Redesigning a minibinder against an Amycolatopsis regulator

The target is the sporulation and cell division regulator protein from Amycolatopsis.

Target sequence: MPSEPERSGCDRNRFPAKGTEGELPHGHSVHVHRLDFTLRPQWGDTVTIEANLCYDTKDPLAVTLSFLRDGVEPVEWVLGRDLLVGGMALLVGDGDVRIHPGEDDPGLVWFHLEVPPGRVALTGCRRQLISFLDCTTHLVPLGQEAELMQIDASITRIFTEDRDDLPES

Starting binder sequence: LSRRGYRPTHEELLEVLRLIKRVAEREGVGEEGAEAIRRAIKREFPGWVQYRRVLEELIRKVFEELRRRQ

Modelled complex:
């Protein structure tokens, strides 16, 4: 019998309640999951740091990691959702962020973040990260983010701009 | 504000699409054009590198529209 996962709270903030919706624009969905990360300095002991992982369907390409710190403002990192998904399986990354599963412990996922003047390494639980990502894909399937971004309308707009710019006929 | 990383705005989406269209018109709607676009994006909009699936969809849709207008 699997234990009751405390992370079943991945459904907890999945959909905003019906707030003042009568005159508001279309609602959006936000999913928030709190996870522990282990900060792994080159020197010294590891430190546990909590983060909120947030997926907001208004920004369907991105996930926000908000690292919580007692008595101070959180530090936020905006990551591509596709980058995070890819990092569950292999080394992926752009200049500021690299993500990969652990070689010695594949239950961990490594994050290497560029924080000038140096870099920070953290690990998180792979299973919990995948659970969060699965929740986000139920809100917006991978590959369907473009429909929420109104890409077709934007393409129409840029091709229409050429016609609107015909003063020299 | 302690915010790191990159989130594309709608205005930047339009600028990326304009770049794609311009390069495709010059280089064609084949693989050479797609590679030229990828190089241009990496140079002009480096934050979009992490949004590869959407970038490839933008390229494909602009190529389809250009082919349709031929």
């Amino acid at each position: 019998m699997p234990s009751e996962p405390e992370r079943s709270g991945c459904d907890r903030n999945r959909f905003p309640a019906k707030g003042t919706e009568g005159e508001l624009p279309h609602g959006h969905s936000v999913h928030v999951h709190r996870l522990d990360f282990t900060l792994r300095p080159q020197w010294g002991d590891t430190v546990t740091i909590e983060a909120n992982l947030c997926y907001d369907t208004k920004d369907p390409l991105a996930v926000t990691l908000s690292f919580l710190r007692d008595g101070v403002e959180p530090v936020e990192w905006v990551l591509g959702r596709d980058l995070l998904v890819g990092g569950m399986a292999l080394l992926v990354g752009d200049g500021d962020v690299r993500i990969h599963p652990g070689e010695d412990d594949p239950g961990l996922v490594w994050f290497h973040l560029e924080v000038p003047p140096g870099r920070v390494a953290l690990t998180g639980c792979r299973r919990q990260l995948i659970s969060f990502l699965d929740c986000t894909t139920h809100l917006v399937p991978l590959g369907q983010e473009a429909e929420l971004m109104q890409i077709d309308a934007s393409i129409t707009r840029i091709f229409t701009e050429d016609r609107d710019d015909l003063p020299e006929s | 504000l302690s915010r790191r990383g990159y989130r594309p705005t709608h205005e930047e989406l339009l600028e990326v699409l304009r770049l794609i269209k311009r390069v495709a018109e010059r280089e064609g709607v084949g693989e050479e054009g797609a590679e030229a676009i990828r190089r241009a994006i990496k140079r002009e909009f480096p934050g979009w590198v992490q949004y590869r699936r959407v970038l490839e969809e933008l390229i494909r849709k602009v190529f389809e529209e250009l082919r349709r207008r031929q």

None of these binders has been made or tested; all structures and binding effects are predictions.

The first trial makes Thr9→Phe and Glu65→Arg in the binder. Thr9, in helix 1, has no steady partner, while Glu65, in helix 3, lies against target Ile155 and Phe159. The model says the pair strengthens the interface, and this design becomes the baseline. Phe9 reaches target Asp59, Pro60, Leu61 and Met149, and Arg65 hydrogen-bonds to target Thr156. Covering nonpolar surface and bringing positive charge to an acidic helix could both help.

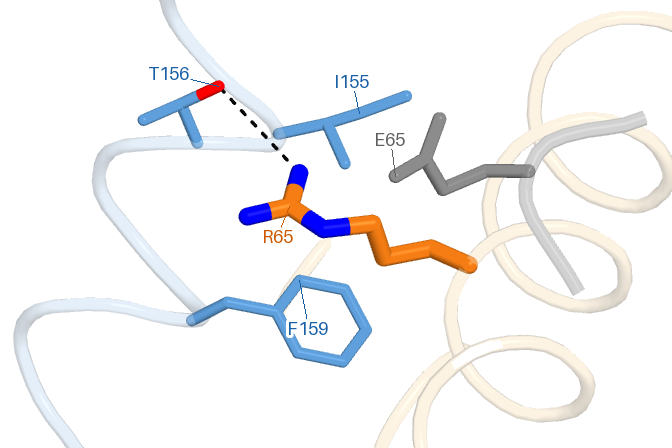
Glu65→Arg, with the old side chain gray, the new one orange, and target Ile155, Thr156 and Phe159 blue. Here and below, any dashes link polar atoms that lie close in one sampled model; some don't hold up in repeat predictions, and the text doesn't count them.

Trial 2 makes Val54→Leu and Lys61→Phe in helix 3. Val54 touches target Leu61 and Met149; Lys61 lies along target Ile151 and Ile155 and pairs with Asp152. If both replacements are made, the binder is predicted to bind far worse, so the baseline stands. Phe61 keeps the isoleucine contacts but forfeits the salt bridge, and Leu54 retains only Leu61. The lost charge, the added bulk or both may be responsible.

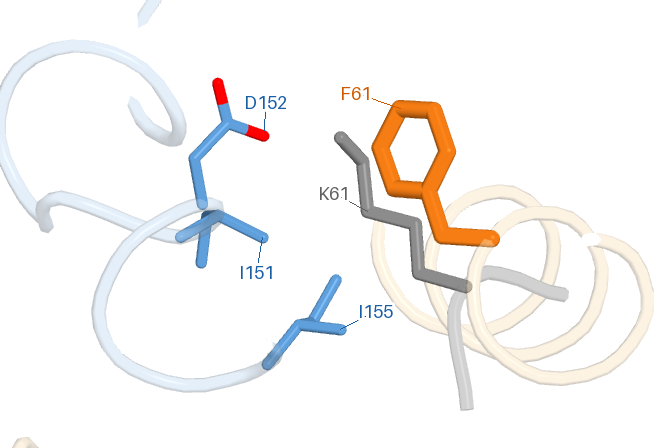
Lys61→Phe beside target Ile151, Asp152 and Ile155.

Trial 3 makes Glu12→Val and Gln50→Val. Glu12 has no steady target contact, while Gln50, in helix 3, touches target Leu79 and hydrogen-bonds to the Gly80 backbone. Predicted affinity goes up, and both replacements are kept. Val50 settles against target Leu61, Ala62 and Val78, a nonpolar patch suited to a small hydrophobic side chain. Val12 remains unengaged, although the trial cannot separate their contributions.

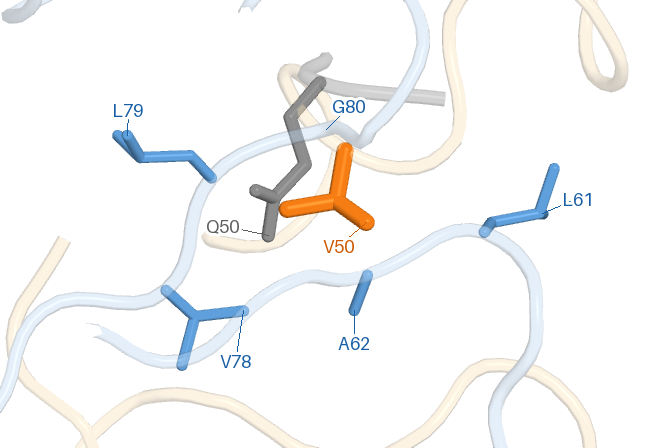
Gln50→Val, the old binder overlaid on the new pose, with target Leu61, Ala62, Val78, Leu79 and Gly80.

Trial 4 makes Leu1→Met and Leu58→Ala. Leu1 shares a backbone hydrogen bond with target Val78, and Leu58, in helix 3, rests on target Ile151. The computed effect on binding is favorable, and both enter the baseline. Met1 keeps the backbone bond. Ala58 loses contact, but binder Phe9 and Val54 now reach Ile151, so trimming the leucine may let them close in.

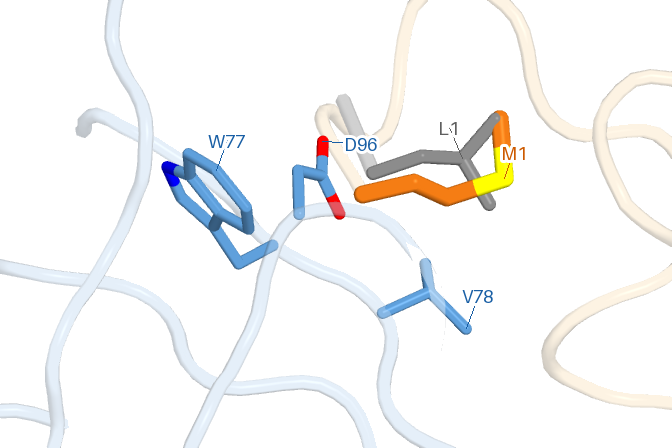
Leu1→Met near target Trp77, Val78 and Asp96.

Trial 5 makes Leu17→Lys and Arg65→Val. Leu17, in helix 1, sits against target Ser154, Ile155 and Ile158; Arg65 spans target Ile155, Thr156 and Phe159. Carrying both, the binder is expected to attach much less firmly, and neither is kept. Lys17 hydrogen-bonds to Ser154, but binder Leu13 and Leu14 lose that serine, and Val65 reaches only Phe159. Putting a charge into a hydrophobic seam is probably costly, as losing the Thr156 hydrogen bond may be.

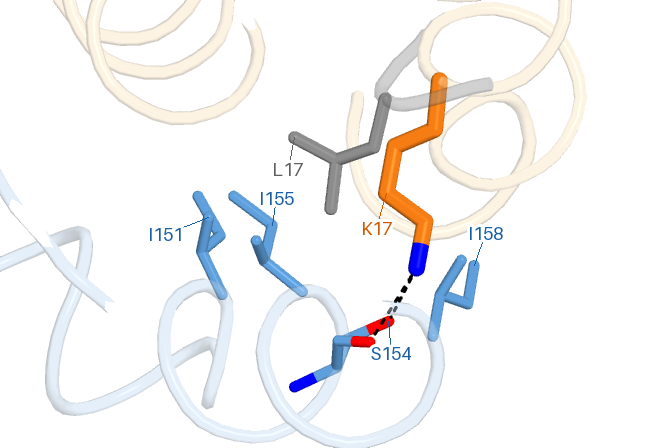
Leu17→Lys among target Ile151, Ser154, Ile155 and Ile158.

Trial 6 makes Phe9→Thr and Lys21→Arg in helix 1. Phe9 bridges target Leu61, Met149 and Ile151; Lys21 touches target Ile158 and Phe159 and pairs with Asp162. In the model, the pair seems strongly unfavorable, and it is dropped. Thr9 hydrogen-bonds to target Asp59 but gives up Leu61 and Ile151, while Arg21 trades the salt bridge for a bond to the Ile158 backbone. The new hydrogen bonds apparently cannot repay those losses.

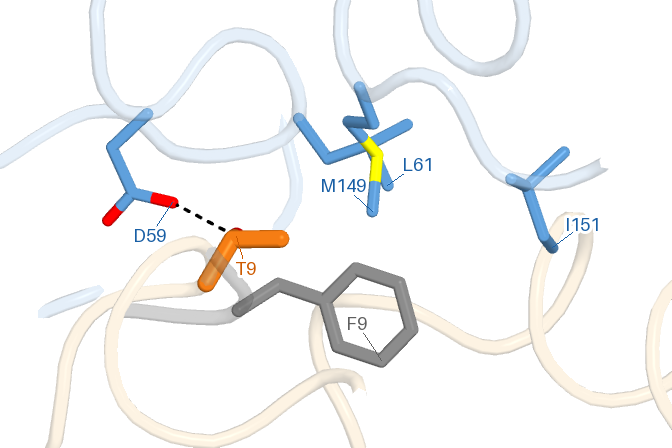
Phe9→Thr with target Asp59, Leu61, Met149 and Ile151.

Trial 7 makes Met1→Asn and Tyr51→Ile. Met1 bonds to the backbone of target Val78, and Tyr51, in helix 3, leans on target Leu61. The model says the interface weakens greatly, so the baseline stays. Asn1 loses its bond. Ile51 still meets Leu61, but binder Val50 loses target Leu61 and Ala62, and binder Phe9 loses target Met149. Disturbed packing around this patch is a plausible cause.

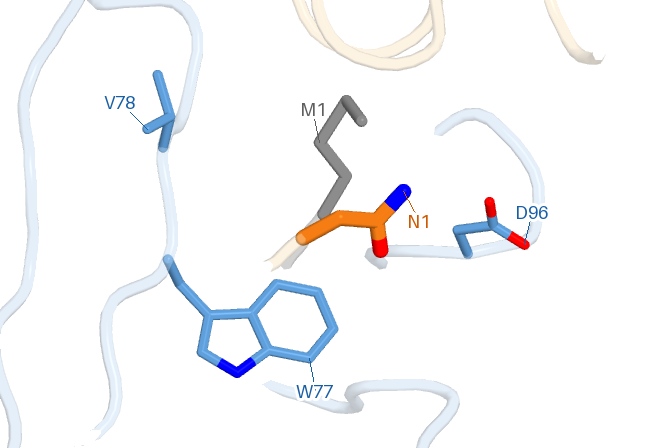
Met1→Asn near target Trp77, Val78 and Asp96.

Trial 8 makes Met1→Lys and Arg69→Gly. Met1 has its backbone bond to target Val78, while Arg69, ending helix 3, touches target Phe159 and pairs with Asp162. With these replacements, the binder is predicted to bind about equally well, and the baseline is unchanged. Lys1 only grazes the target, Gly69 lets go, and binder Arg3 loses its backbone bond to target Glu76. These terminal contacts therefore look dispensable.

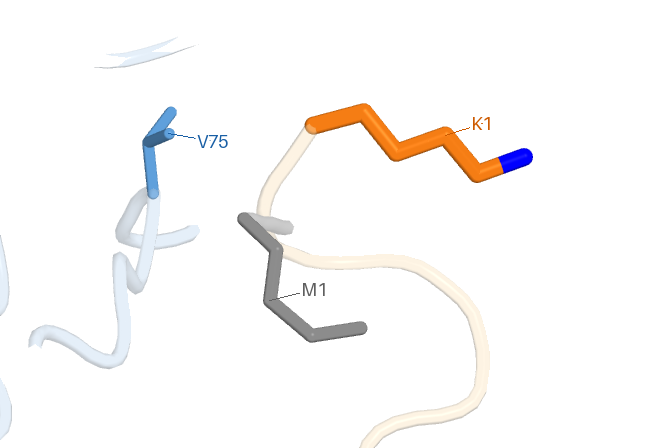
Met1→Lys, the old binder overlaid on the new pose, near target Val75.

Trial 9 makes Arg52→Leu and Val54→Arg in helix 3. Arg52 pairs with target Asp94, and Val54 sits among target Leu61, Ala146 and Ile151. Predicted affinity goes down, and neither is retained. Leu52 finds no partner, while Arg54 keeps the valine's contacts and takes over the salt bridge to target Glu145 from binder Arg53. Losing the Asp94 pairing or crowding a charge into nonpolar surroundings could explain the decline.

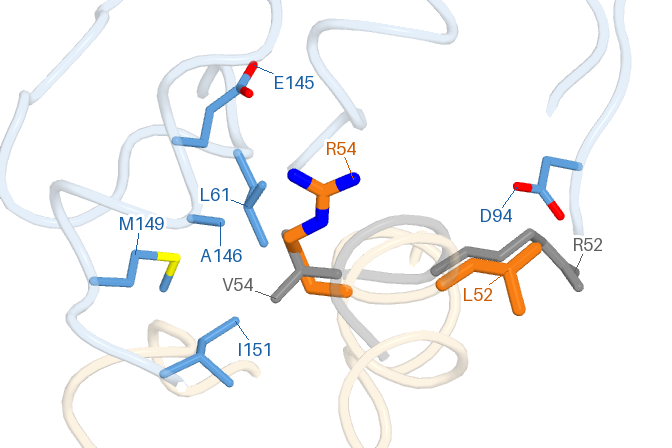
Val54→Arg and Arg52→Leu with target Leu61, Asp94, Glu145, Ala146, Met149 and Ile151.

Trial 10 makes Arg53→Pro and Leu66→Phe, also in helix 3. Arg53 pairs with target Asp82 and Glu145, and Leu66 touches target Phe159. The computed effect is roughly neutral, so the baseline holds. Pro53 rests against target Leu61 and Asp82, and Phe66 stays on Phe159. Either the salt bridges contribute little or the altered packing offsets their loss.

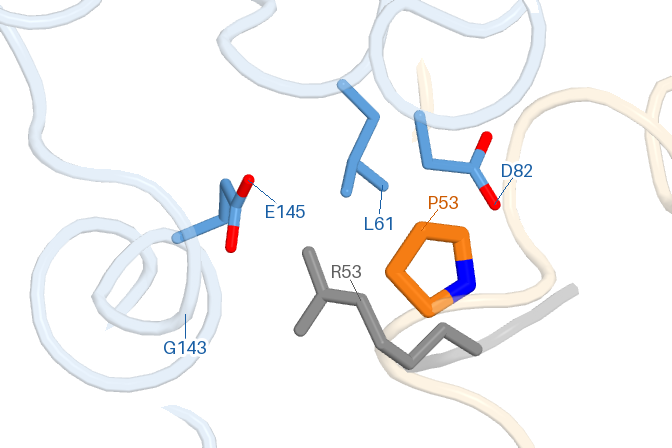
Arg53→Pro with target Leu61, Asp82, Gly143 and Glu145.

Trial 11 makes Tyr6→Lys and Arg53→Lys. Tyr6, in the N-terminal loop, hydrogen-bonds to target Asp59 and lies on Val78; Arg53 bridges target Asp82 and Glu145. Carrying both lysines, the binder is expected to hold far less firmly, and they are discarded. Lys6 has no steady contact, Lys53 merely brushes Asp82, and binder Phe9 loses target Met149 and Ile151. Since the previous trial tolerates losing Arg53, the missing tyrosine is a reasonable, unproven suspect.

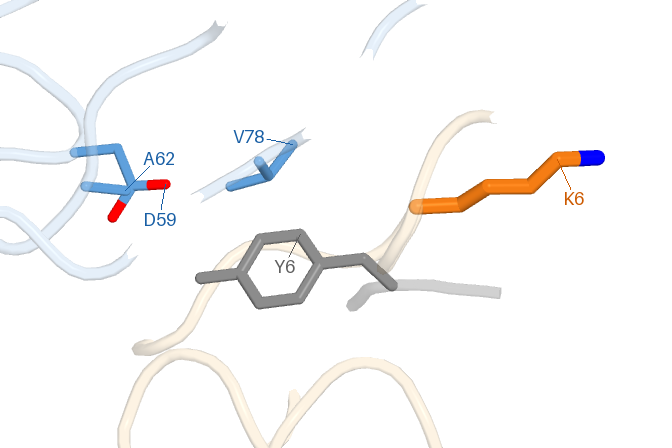
Tyr6→Lys beside target Asp59, Ala62 and Val78.

Trial 12 makes Met1→His and Pro8→His in that loop. Met1 bonds to target Val78, and Pro8 rests on target Asp59. Placed in the baseline, the pair seems very unfavorable to predicted binding and is left out. His1 disengages, His8 adds a hydrogen bond to Asp59, and binder Phe9 loses target Ile151. Proline's rigidity may help position the neighboring ring, but the contacts alone do not explain so large a drop.

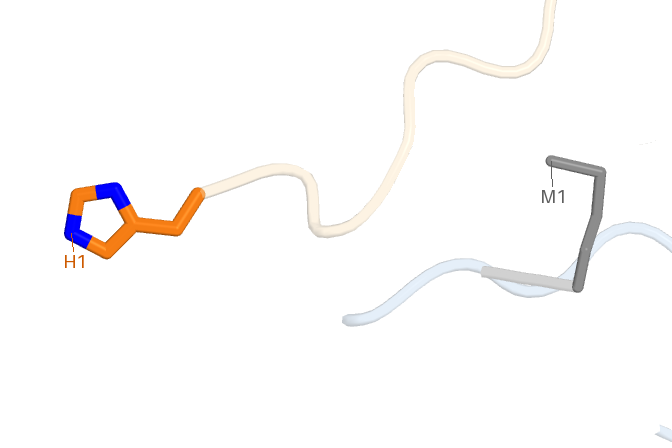
Met1→His, the old binder overlaid on the new pose, with no target residue near enough to draw.

Trial 13 makes Phe9→Thr and Val50→Gln, restoring two starting residues. Phe9 touches target Leu61, Met149 and Ile151, and Val50 touches target Leu61, Ala62, Val78 and Leu79. The model says the interface weakens, so the baseline remains. Thr9 only skims target Asp59, while Gln50 hydrogen-bonds to the backbone of target Val78 and Gly80. Polar contacts again appear a poor substitute for covering Leu61.

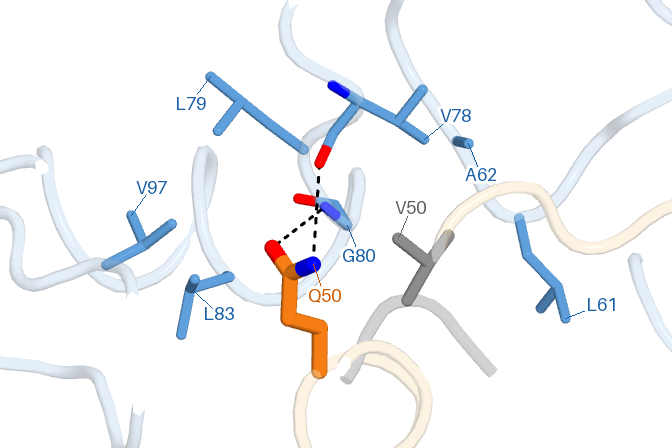
Val50→Gln with target Leu61, Ala62, Val78, Leu79, Gly80 and Leu83.

Trial 14 makes Val50→Asn and Arg53→Ala. Val50 occupies the patch around target Leu61, and Arg53 pairs with target Asp82 and Glu145. If both are made, the binder is predicted to bind far worse, and neither is adopted. Asn50 makes only glancing contact, Ala53 has no steady partner, and binder Arg52 loses target Asp94. The likely problem is that this whole end of helix 3 loosens.

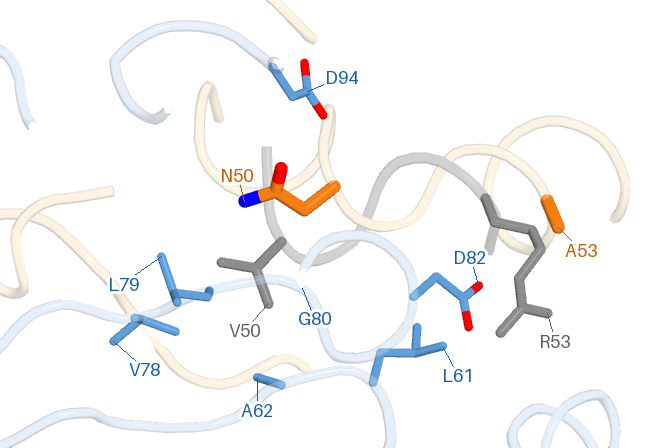
Val50→Asn and Arg53→Ala with target Leu61, Ala62, Val78, Gly80, Asp82 and Asp94.

Trial 15 makes His10→Ser and Arg18→Ala in helix 1. His10 hydrogen-bonds to the backbone of target Lys58; Arg18 pairs with target Glu161 but sits near target Arg157. Predicted affinity is about flat, and the baseline is kept. Both smaller residues scarcely reach the target. Relief of the repulsion between arginines may offset the lost bonds, or those bonds may matter little.

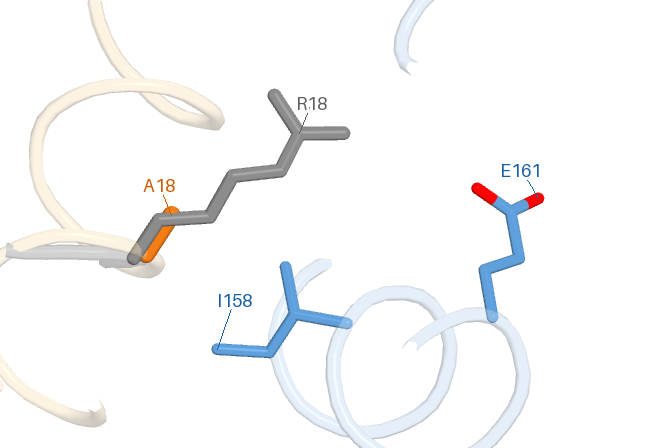
Arg18→Ala near target Ile158 and Glu161.

Trial 16 makes Arg3→Leu and Leu13→Val. Arg3 has a salt bridge and a backbone bond to target Glu76 and touches Val78; Leu13, in helix 1, meets target Ile151 and Ser154. The computed effect is about neutral, and neither is carried forward. Leu3 keeps the backbone bond and packing without the charge, while Val13 hardly reaches its partners. Both positions appear fairly forgiving.

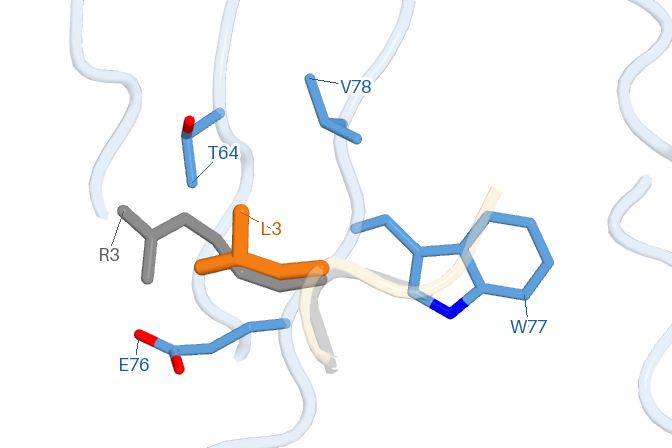
Arg3→Leu with target Thr64, Glu76, Trp77 and Val78.

The best design is the one from trial 4, carrying Leu1→Met, Thr9→Phe, Glu12→Val, Gln50→Val, Leu58→Ala and Glu65→Arg. It is predicted to bind far better than the start, with a confidently modelled interface.

Final binder sequence: MSRRGYRPFHEVLLEVLRLIKRVAEREGVGEEGAEAIRRAIKREFPGWVVYRRVLEEAIRKVFERLRRRQ

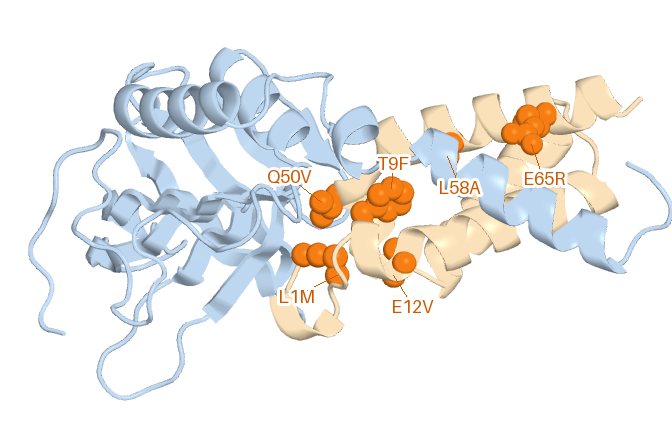
The final complex, with the target pale blue, the binder pale orange and side chains that differ from the start as orange spheres.

Because replacements come in pairs, individual preferences remain inferences. The predictions favor hydrophobic cover around target Leu61 and Ile151, supplied by an aromatic ring at binder position 9 and compact valines at 50 and 54, with a small residue at 58. They also favor keeping binder Tyr6, Pro8 and Tyr51. Along the target helix from Ser154 to Phe159, they favor a nonpolar residue at binder position 17, flanked by long basic side chains at 21, 61 and 65 that reach target Asp162, Asp152 and Thr156, respectively. Binder Arg52 similarly complements target Asp94.

Binder positions 3, 10, 13, 18, 66 and 69 look more tolerant. The predictions argue against charge at 17 or 54, against nonpolar replacements at 61 or 65, and against trading the hydrophobic packing at 9 and 50 for polar side chains, even ones that gain hydrogen bonds.